The target is DNA-directed RNA polymerase subunit Rpo5 from Aeropyrum pernix.

Target sequence: MSSKTRKSSRVILEHEYVPEHRLLSIEEAVQVLKMLGIKPWQLPKISVNDPIARLLKAKPGDIIEITRRSYTAGEAKYYRFVVAYQKGVK

Starting minibinder sequence: MTLEEFIEWAAEKAKNEIGKAESEEEALELARSVVRNGGFPFDDPDLKEMAAVYIYHRAYYRALKEAQ

Modelled complex:
Amino acid sequence: MSSKTRKSSRVILEHEYVPEHRLLSIEEAVQVLKMLGIKPWQLPKISVNDPIARLLKAKPGDIIEITRRSYTAGEAKYYRFVVAYQKGVK
Amino acid sequence: MTLEEFIEWAAEKAKNEIGKAESEEEALELARSVVRNGGFPFDDPDLKEMAAVYIYHRAYYRALKEAQ
Repeated sequence: MSSKTRKSSRVILEHEYVPEHRLLSIEEAVQVLKMLGIKPWQLPKISVNDPIARLLKAKPGDIIEITRRSYTAGEAKYYRFVVAYQKGVK
Repeated sequence: MTLEEFIEWAAEKAKNEIGKAESEEEALELARSVVRNGGFPFDDPDLKEMAAVYIYHRAYYRALKEAQ
């Protein structure tokens, strides 16, 4: 049972409720954007300097997946596009 | 050469041009040109476009980091 399917670093900050954050692979990013029907810069943005982005060692152009556990309704996934803070990349 | 290796190579190669770009559209077009002309090893158009997005943003970040 070898697995590289999901990279789970220690991004959980351990408080009583913290959504999981992980970086998508480039291939996962393509799949997600196609499913959403959007371009990466249409996602909500997160600065490369954000503490979470730094913890993940994210680079601009990465997409961060955020998994929020709703009570018993399962998981909701959200995505943020990592940007450098210069040049107003909106 | 892997996709990630191409992107990092291209971002380093193009950082000065992309760092001088005056708009997001210009920067992205420069990155697309690198993918078209730089021997990108995959045929998938969605992958080419995503690679260009990565190249743009990482080259721009490299240029910013070197200016600090």

All structures and outcomes described here are computed predictions, and none has been checked by experiment.

## Trial 1: Position 24

The first swap changes glutamate 24 to phenylalanine in binder helix 2, where the glutamate only grazes the target's Trp41. Predicted binding is slightly enhanced, and the variant becomes the template, the best design so far and the basis for further swaps. Phe24 rests against the target's Trp41 and Lys90, probably offering them more nonpolar surface than glutamate can.

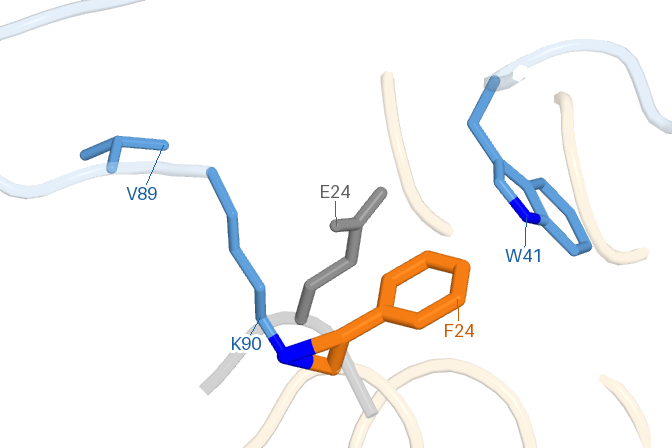
Glutamate 24 to phenylalanine, with the old side chain in gray, the new in orange, and target residues Trp41, Val89 and Lys90 in blue. These views use one predicted model apiece and draw its polar contacts as dashes; the text counts only contacts that most of the models share.

## Trial 2: Positions 58 and 64

Helix 3 receives two swaps, arginine 58 to methionine and leucine 64 to phenylalanine. On the target, Arg58 forms a salt bridge with Asp62, hydrogen-bonds to the Pro60 backbone and lies against the like-charged Lys59, while Leu64 touches Gln86. After these swaps, predicted affinity is roughly at parity with the template, which is retained. Met58 hardly reaches Pro60, whereas Phe64 spreads over the target's Gln86, Lys87 and Val89, so losses and gains may cancel.

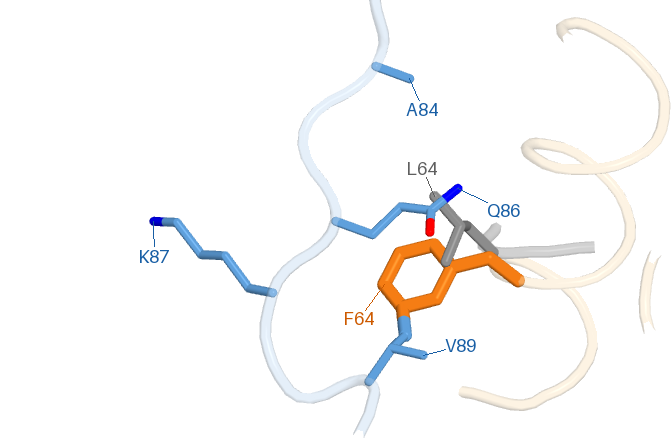
Leucine 64 to phenylalanine, with target residues Ala84, Gln86, Lys87 and Val89.

## Trial 3: Position 54

Swapping tyrosine 54 to tryptophan enlarges a helix 3 residue that sits against the target's Ile26 and Gly61. Its effect is to reduce predicted binding, and it is not kept. Trp54 additionally reaches the target's Ala29, Val30 and Leu33 and hydrogen-bonds to the Gly61 backbone, but the binder shifts and its Phe24 leaves Trp41 and Lys90. Accommodating the larger ring apparently costs contacts elsewhere in this template.

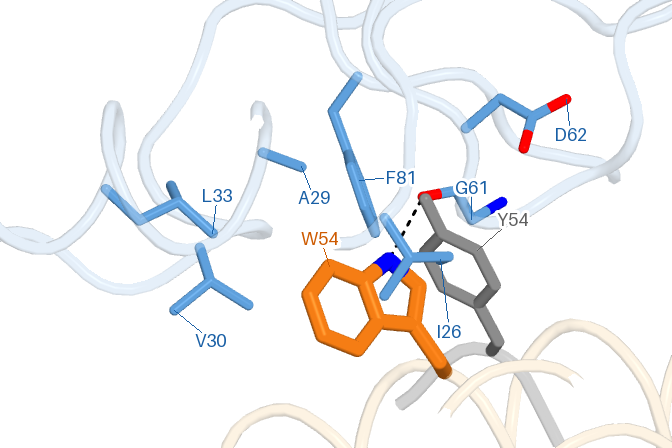
Tyrosine 54 to tryptophan, with target residues including Ile26, Ala29, Val30, Leu33 and Gly61.

## Trial 4: Position 25

In helix 2, glutamate 25 to tyrosine replaces a residue in marginal contact with the target's Lys90. Next to the template, this variant is predicted to bind worse and is set aside. Tyr25 finds no lasting partner, and Lys90 moves from the binder's Phe24 to its Gly19, Tyr60 and Leu64, possibly a less favorable arrangement.

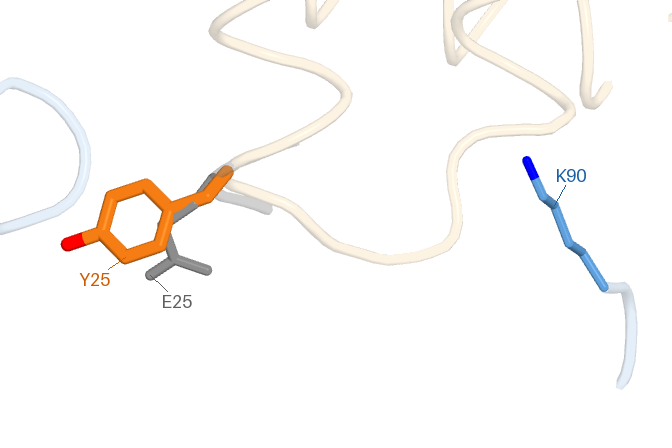
Glutamate 25 to tyrosine, with the target's Lys90.

## Trial 5: Position 51

Alanine 51 to leucine adds bulk where helix 3 brushes the target's Ile26. If this swap is made, the binder is expected to bind about equally well, so the template stands. Leu51 makes no stable target contact, and the contacts gained and lost elsewhere may offset one another.

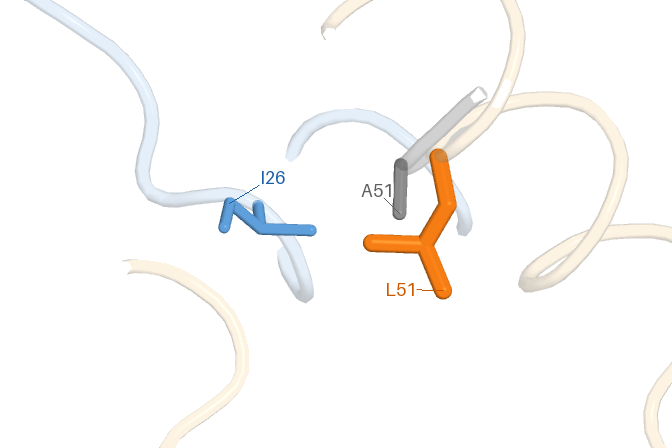
Alanine 51 to leucine, with the target's Ile26.

## Trial 6: Position 3

Leucine 3 to isoleucine alters a helix 1 residue that, in the current template, only skims the target's Ile26 and Glu27. The variant's predicted affinity comes out ahead, and it becomes the template. Ile3 settles against Ile26. Since the two side chains are isomers, the gain plausibly reflects a branching pattern that better fits this surface.

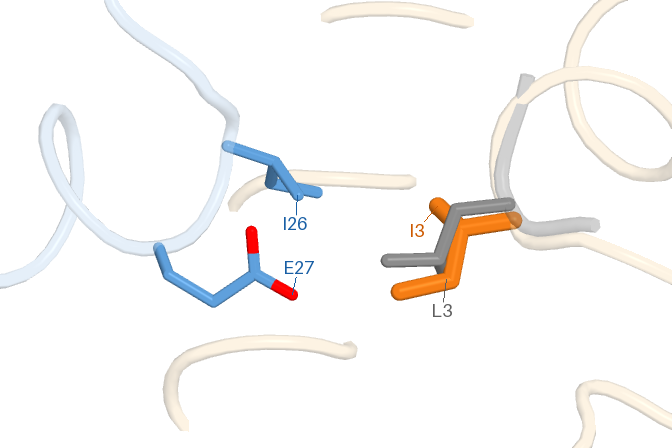
Leucine 3 to isoleucine, with target residues Ile26 and Glu27.

## Trial 7: Positions 25 and 50

Here glutamate 25 to aspartate and methionine 50 to aspartate are examined together. Glu25 now forms a salt bridge with the target's Lys90, and Met50, in helix 3, nestles among the target's Ile26, Val30, Leu33 and Pro40. Predicted binding is greatly diminished, and the pair is rejected. The binder can no longer be placed reliably on the target. Burying a carboxylate in a hydrophobic patch is the likelier cause, although neither swap is tested alone.

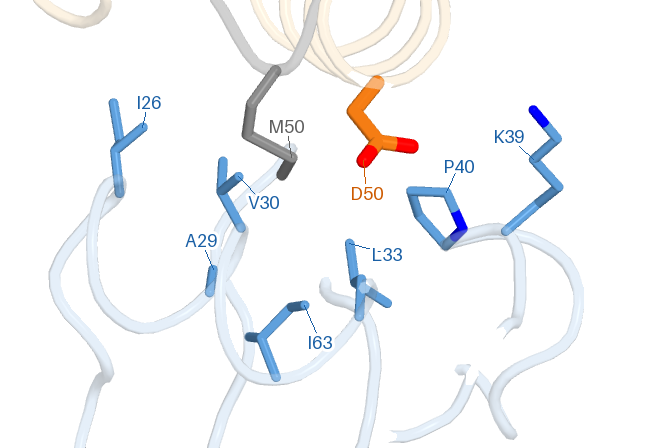
Methionine 50 to aspartate, with target residues including Ile26, Val30, Leu33 and Pro40.

## Trial 8: Positions 47 and 57

Leucine 47 to tyrosine and histidine 57 to tryptophan both fall in helix 3. Leu47 touches the target's Ile26 and Glu27; His57 fits against its Pro60, Gly61 and Phe81 and hydrogen-bonds to its Lys90 backbone. After both swaps, the binder shows a large loss in predicted affinity, and the template is kept.

Tyr47 retains the leucine's partners, but Trp57 gives up Gly61 and the hydrogen bond while reaching the target's Val83. Helix 2 also loses contacts with Trp41 and Lys90. The indole may be too bulky here, though a contribution from Tyr47 cannot be excluded.

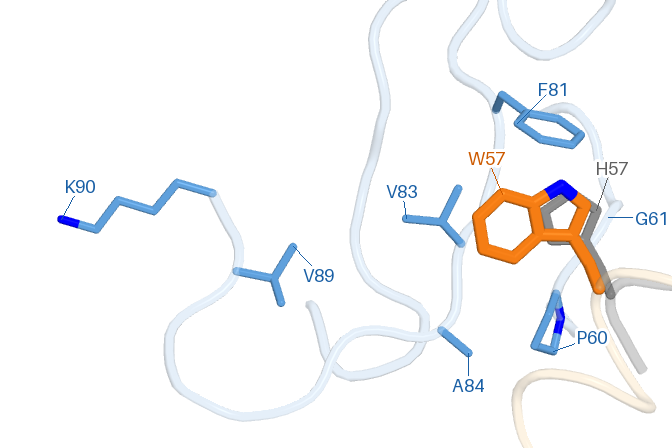
Histidine 57 to tryptophan, with target residues including Pro60, Gly61, Phe81, Val83 and Lys90.

## Trial 9: Positions 24 and 57

Phenylalanine 24 to isoleucine is paired with histidine 57 to phenylalanine. Phe24 leans on the target's Trp41 and Lys90, and His57 spans its Pro60, Gly61, Phe81 and Lys90 backbone. What the pair does is sharply reduce predicted binding, so neither swap is adopted. Ile24 keeps only Trp41, and Phe57 preserves the packing but lacks the hydrogen bond. Histidine's polar ring may therefore matter, but the two effects cannot be separated.

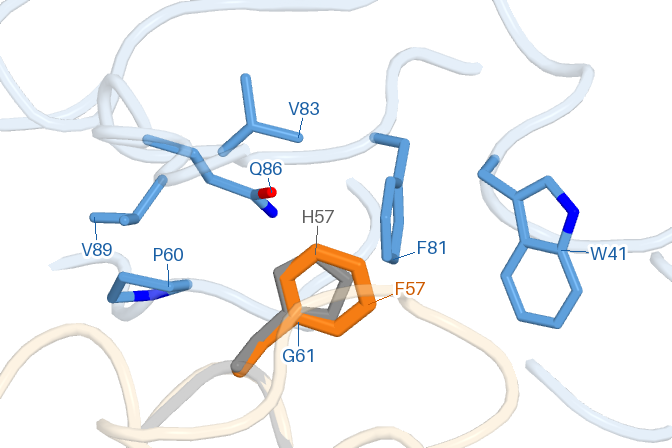
Histidine 57 to phenylalanine, with target residues including Pro60, Gly61 and Phe81.

## Trial 10: Positions 57 and 61

Histidine 57 to tyrosine and tyrosine 61 to isoleucine alter successive turns of helix 3. Both original rings touch the target's Pro60, with His57 also against Gly61 and Phe81, and Tyr61 against Val48 and Ala84. Next to the template, the variant is predicted to bind far worse and is discarded. No dependable bound arrangement emerges, so new contacts are unknown. Changing both rings may spoil the fit around Pro60.

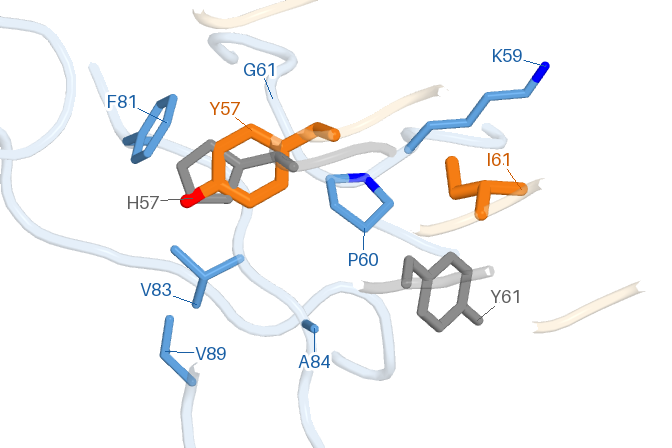
Histidine 57 to tyrosine and tyrosine 61 to isoleucine, with target residues including Pro60, Gly61, Phe81 and Ala84.

## Trial 11: Position 4

Glutamate 4 to tyrosine replaces a helix 1 residue that forms a salt bridge with the target's Lys59. With this swap, the binder is expected to bind about as well as the template, which remains. Tyr4 lies against the target's Ile26 and hydrogen-bonds to its backbone, perhaps compensating for the lost charge pair.

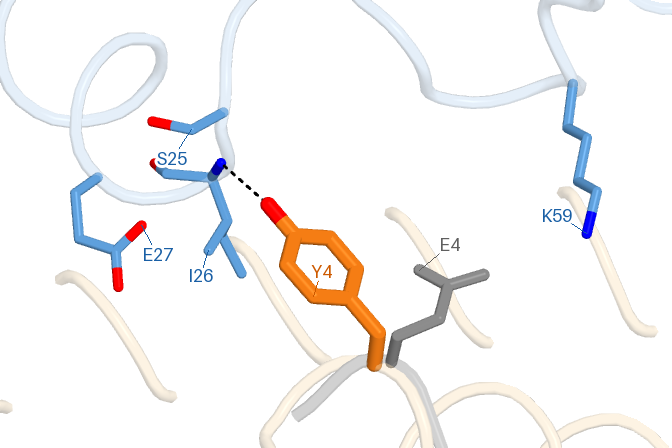
Glutamate 4 to tyrosine, with target residues Ser25, Ile26, Glu27 and Lys59.

## Trial 12: Position 54

Tyrosine 54 to tryptophan is now made on the template carrying Ile3, where the tyrosine still touches the target's Ile26 and Gly61. Predicted affinity comes out about even, leaving the template unchanged. Trp54 keeps both partners and hydrogen-bonds to the Gly61 backbone, without the wider reach seen in trial 3. Its effect seems to depend on context, but neither setting rewards the larger ring.

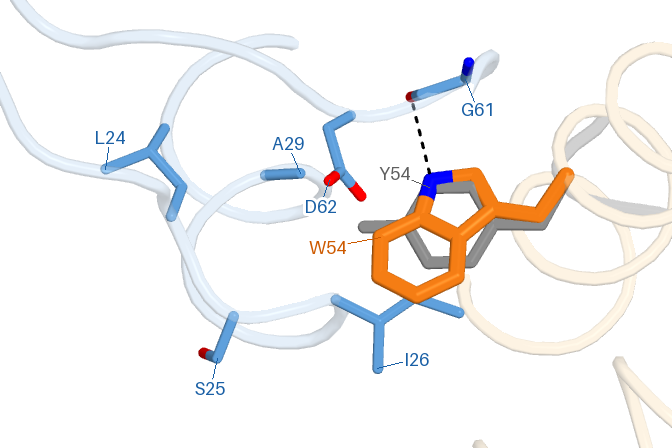
Tyrosine 54 to tryptophan, with target residues including Ile26, Gly61 and Asp62.

## Trial 13: Position 46

Here aspartate 46 to serine is examined in helix 3, where the aspartate touches the target's Val30 and forms a salt bridge with its Lys34. Predicted binding is essentially unaffected, and the template stays. Ser46 hydrogen-bonds to Lys34, suggesting that a neutral polar partner suffices.

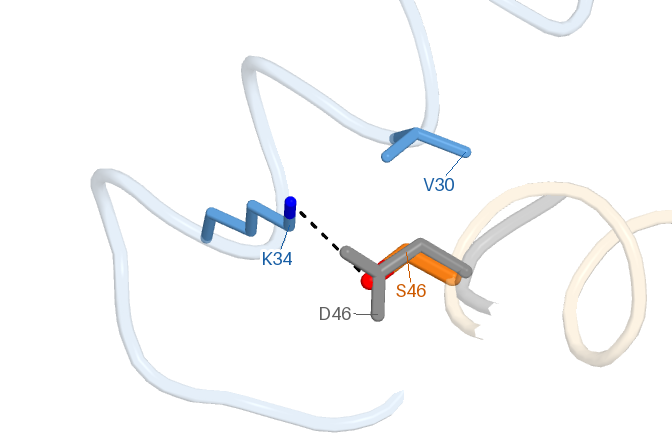
Aspartate 46 to serine, with target residues Val30 and Lys34.

## Trial 14: Positions 54 and 56

Tyrosine 54 to tryptophan is combined with tyrosine 56 to phenylalanine in helix 3. Tyr54 contacts the target's Ile26 and Gly61, while Tyr56 just reaches its Val89 and Lys90. After these swaps, the binder shows a large loss in predicted affinity, and both are dropped.

Trp54 makes the same contacts as in trial 12, Phe56 has no persistent partner, and the binder's Phe24 and Glu25 both release Lys90. Because Trp54 alone is neutral on this template, removing the Tyr56 hydroxyl appears costly, at least alongside it. That tyrosine's faint contacts do not explain the size of the loss.

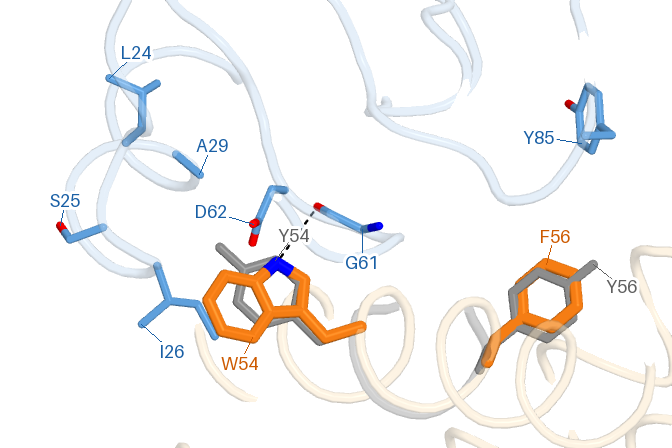
Tyrosine 54 to tryptophan and tyrosine 56 to phenylalanine, with target residues including Ile26, Gly61, Asp62 and Tyr85.

## Trial 15: Positions 24 and 54

Phenylalanine 24 to glutamate restores the starting residue and is accompanied by tyrosine 54 to lysine. The outgoing Phe24 touches the target's Trp41 and Lys90, and Tyr54 its Ile26 and Gly61. Together the swaps boost predicted binding, and the variant becomes the template.

Glu24 only brushes the target's Tyr85. Lys54 keeps both of the tyrosine's partners and adds a salt bridge with the target's Asp62, as its hydrocarbon stem and charged tip allow. This bridge is a plausible source of the gain, although the lysine is never tested alone.

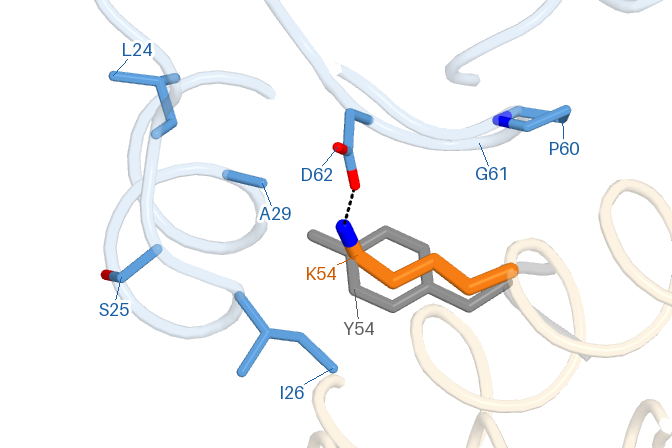
Tyrosine 54 to lysine, with target residues including Ile26, Gly61 and Asp62.

## What the predictions favor

The best design overall is that of trial 15, predicted to bind far better than the start through a confidently modelled interface. Its only net swaps are leucine 3 to isoleucine and tyrosine 54 to lysine.

Final sequence: MTIEEFIEWAAEKAKNEIGKAESEEEALELARSVVRNGGFPFDDPDLKEMAAVKIYHRAYYRALKEAQ

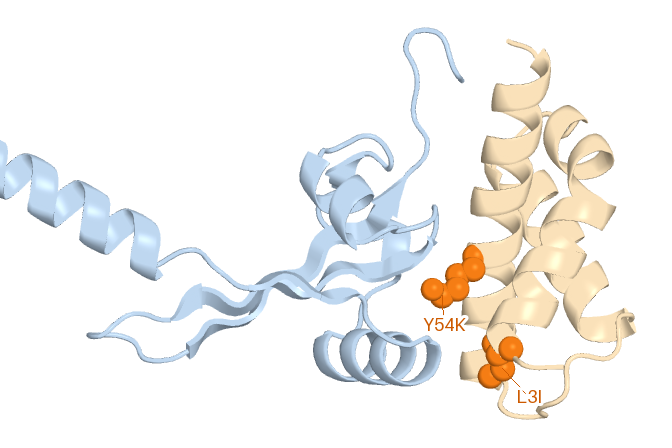
The final complex, with the target in pale blue, the binder in pale orange, and the side chains that differ from the start as orange spheres.

Binder helix 3 carries most of the modelled interface. The predictions favor nonpolar side chains at Leu47, Met50 and Val53, over the target surface formed by Ile26, Val30, Pro40 and Phe81. The binder's Ile3 adds to the cover on Ile26, and its Leu28 meets the target's Trp41. Around the target's Pro60, they favor retaining the small polar ring of His57 and the aromatic Tyr61. Complementary charges complete the site: binder Lys54 and Arg58 pair with target Asp62, and binder Glu4 and Glu8 with target Lys59, although Arg58 and Glu4 can each be replaced without clear loss in the variants tried. Either aspartate or serine at binder position 46 suits the target's Lys34.

The predictions argue against a charge at position 50, a larger aromatic ring at 57 and loss of the hydroxyl at 56, with the caveat that each is seen only alongside another swap. Tyrosine at 25 is also disfavored, and extra bulk at 51 or 54 brings no predicted benefit. Overall, they favor close shape fit and well-placed charge over larger side chains.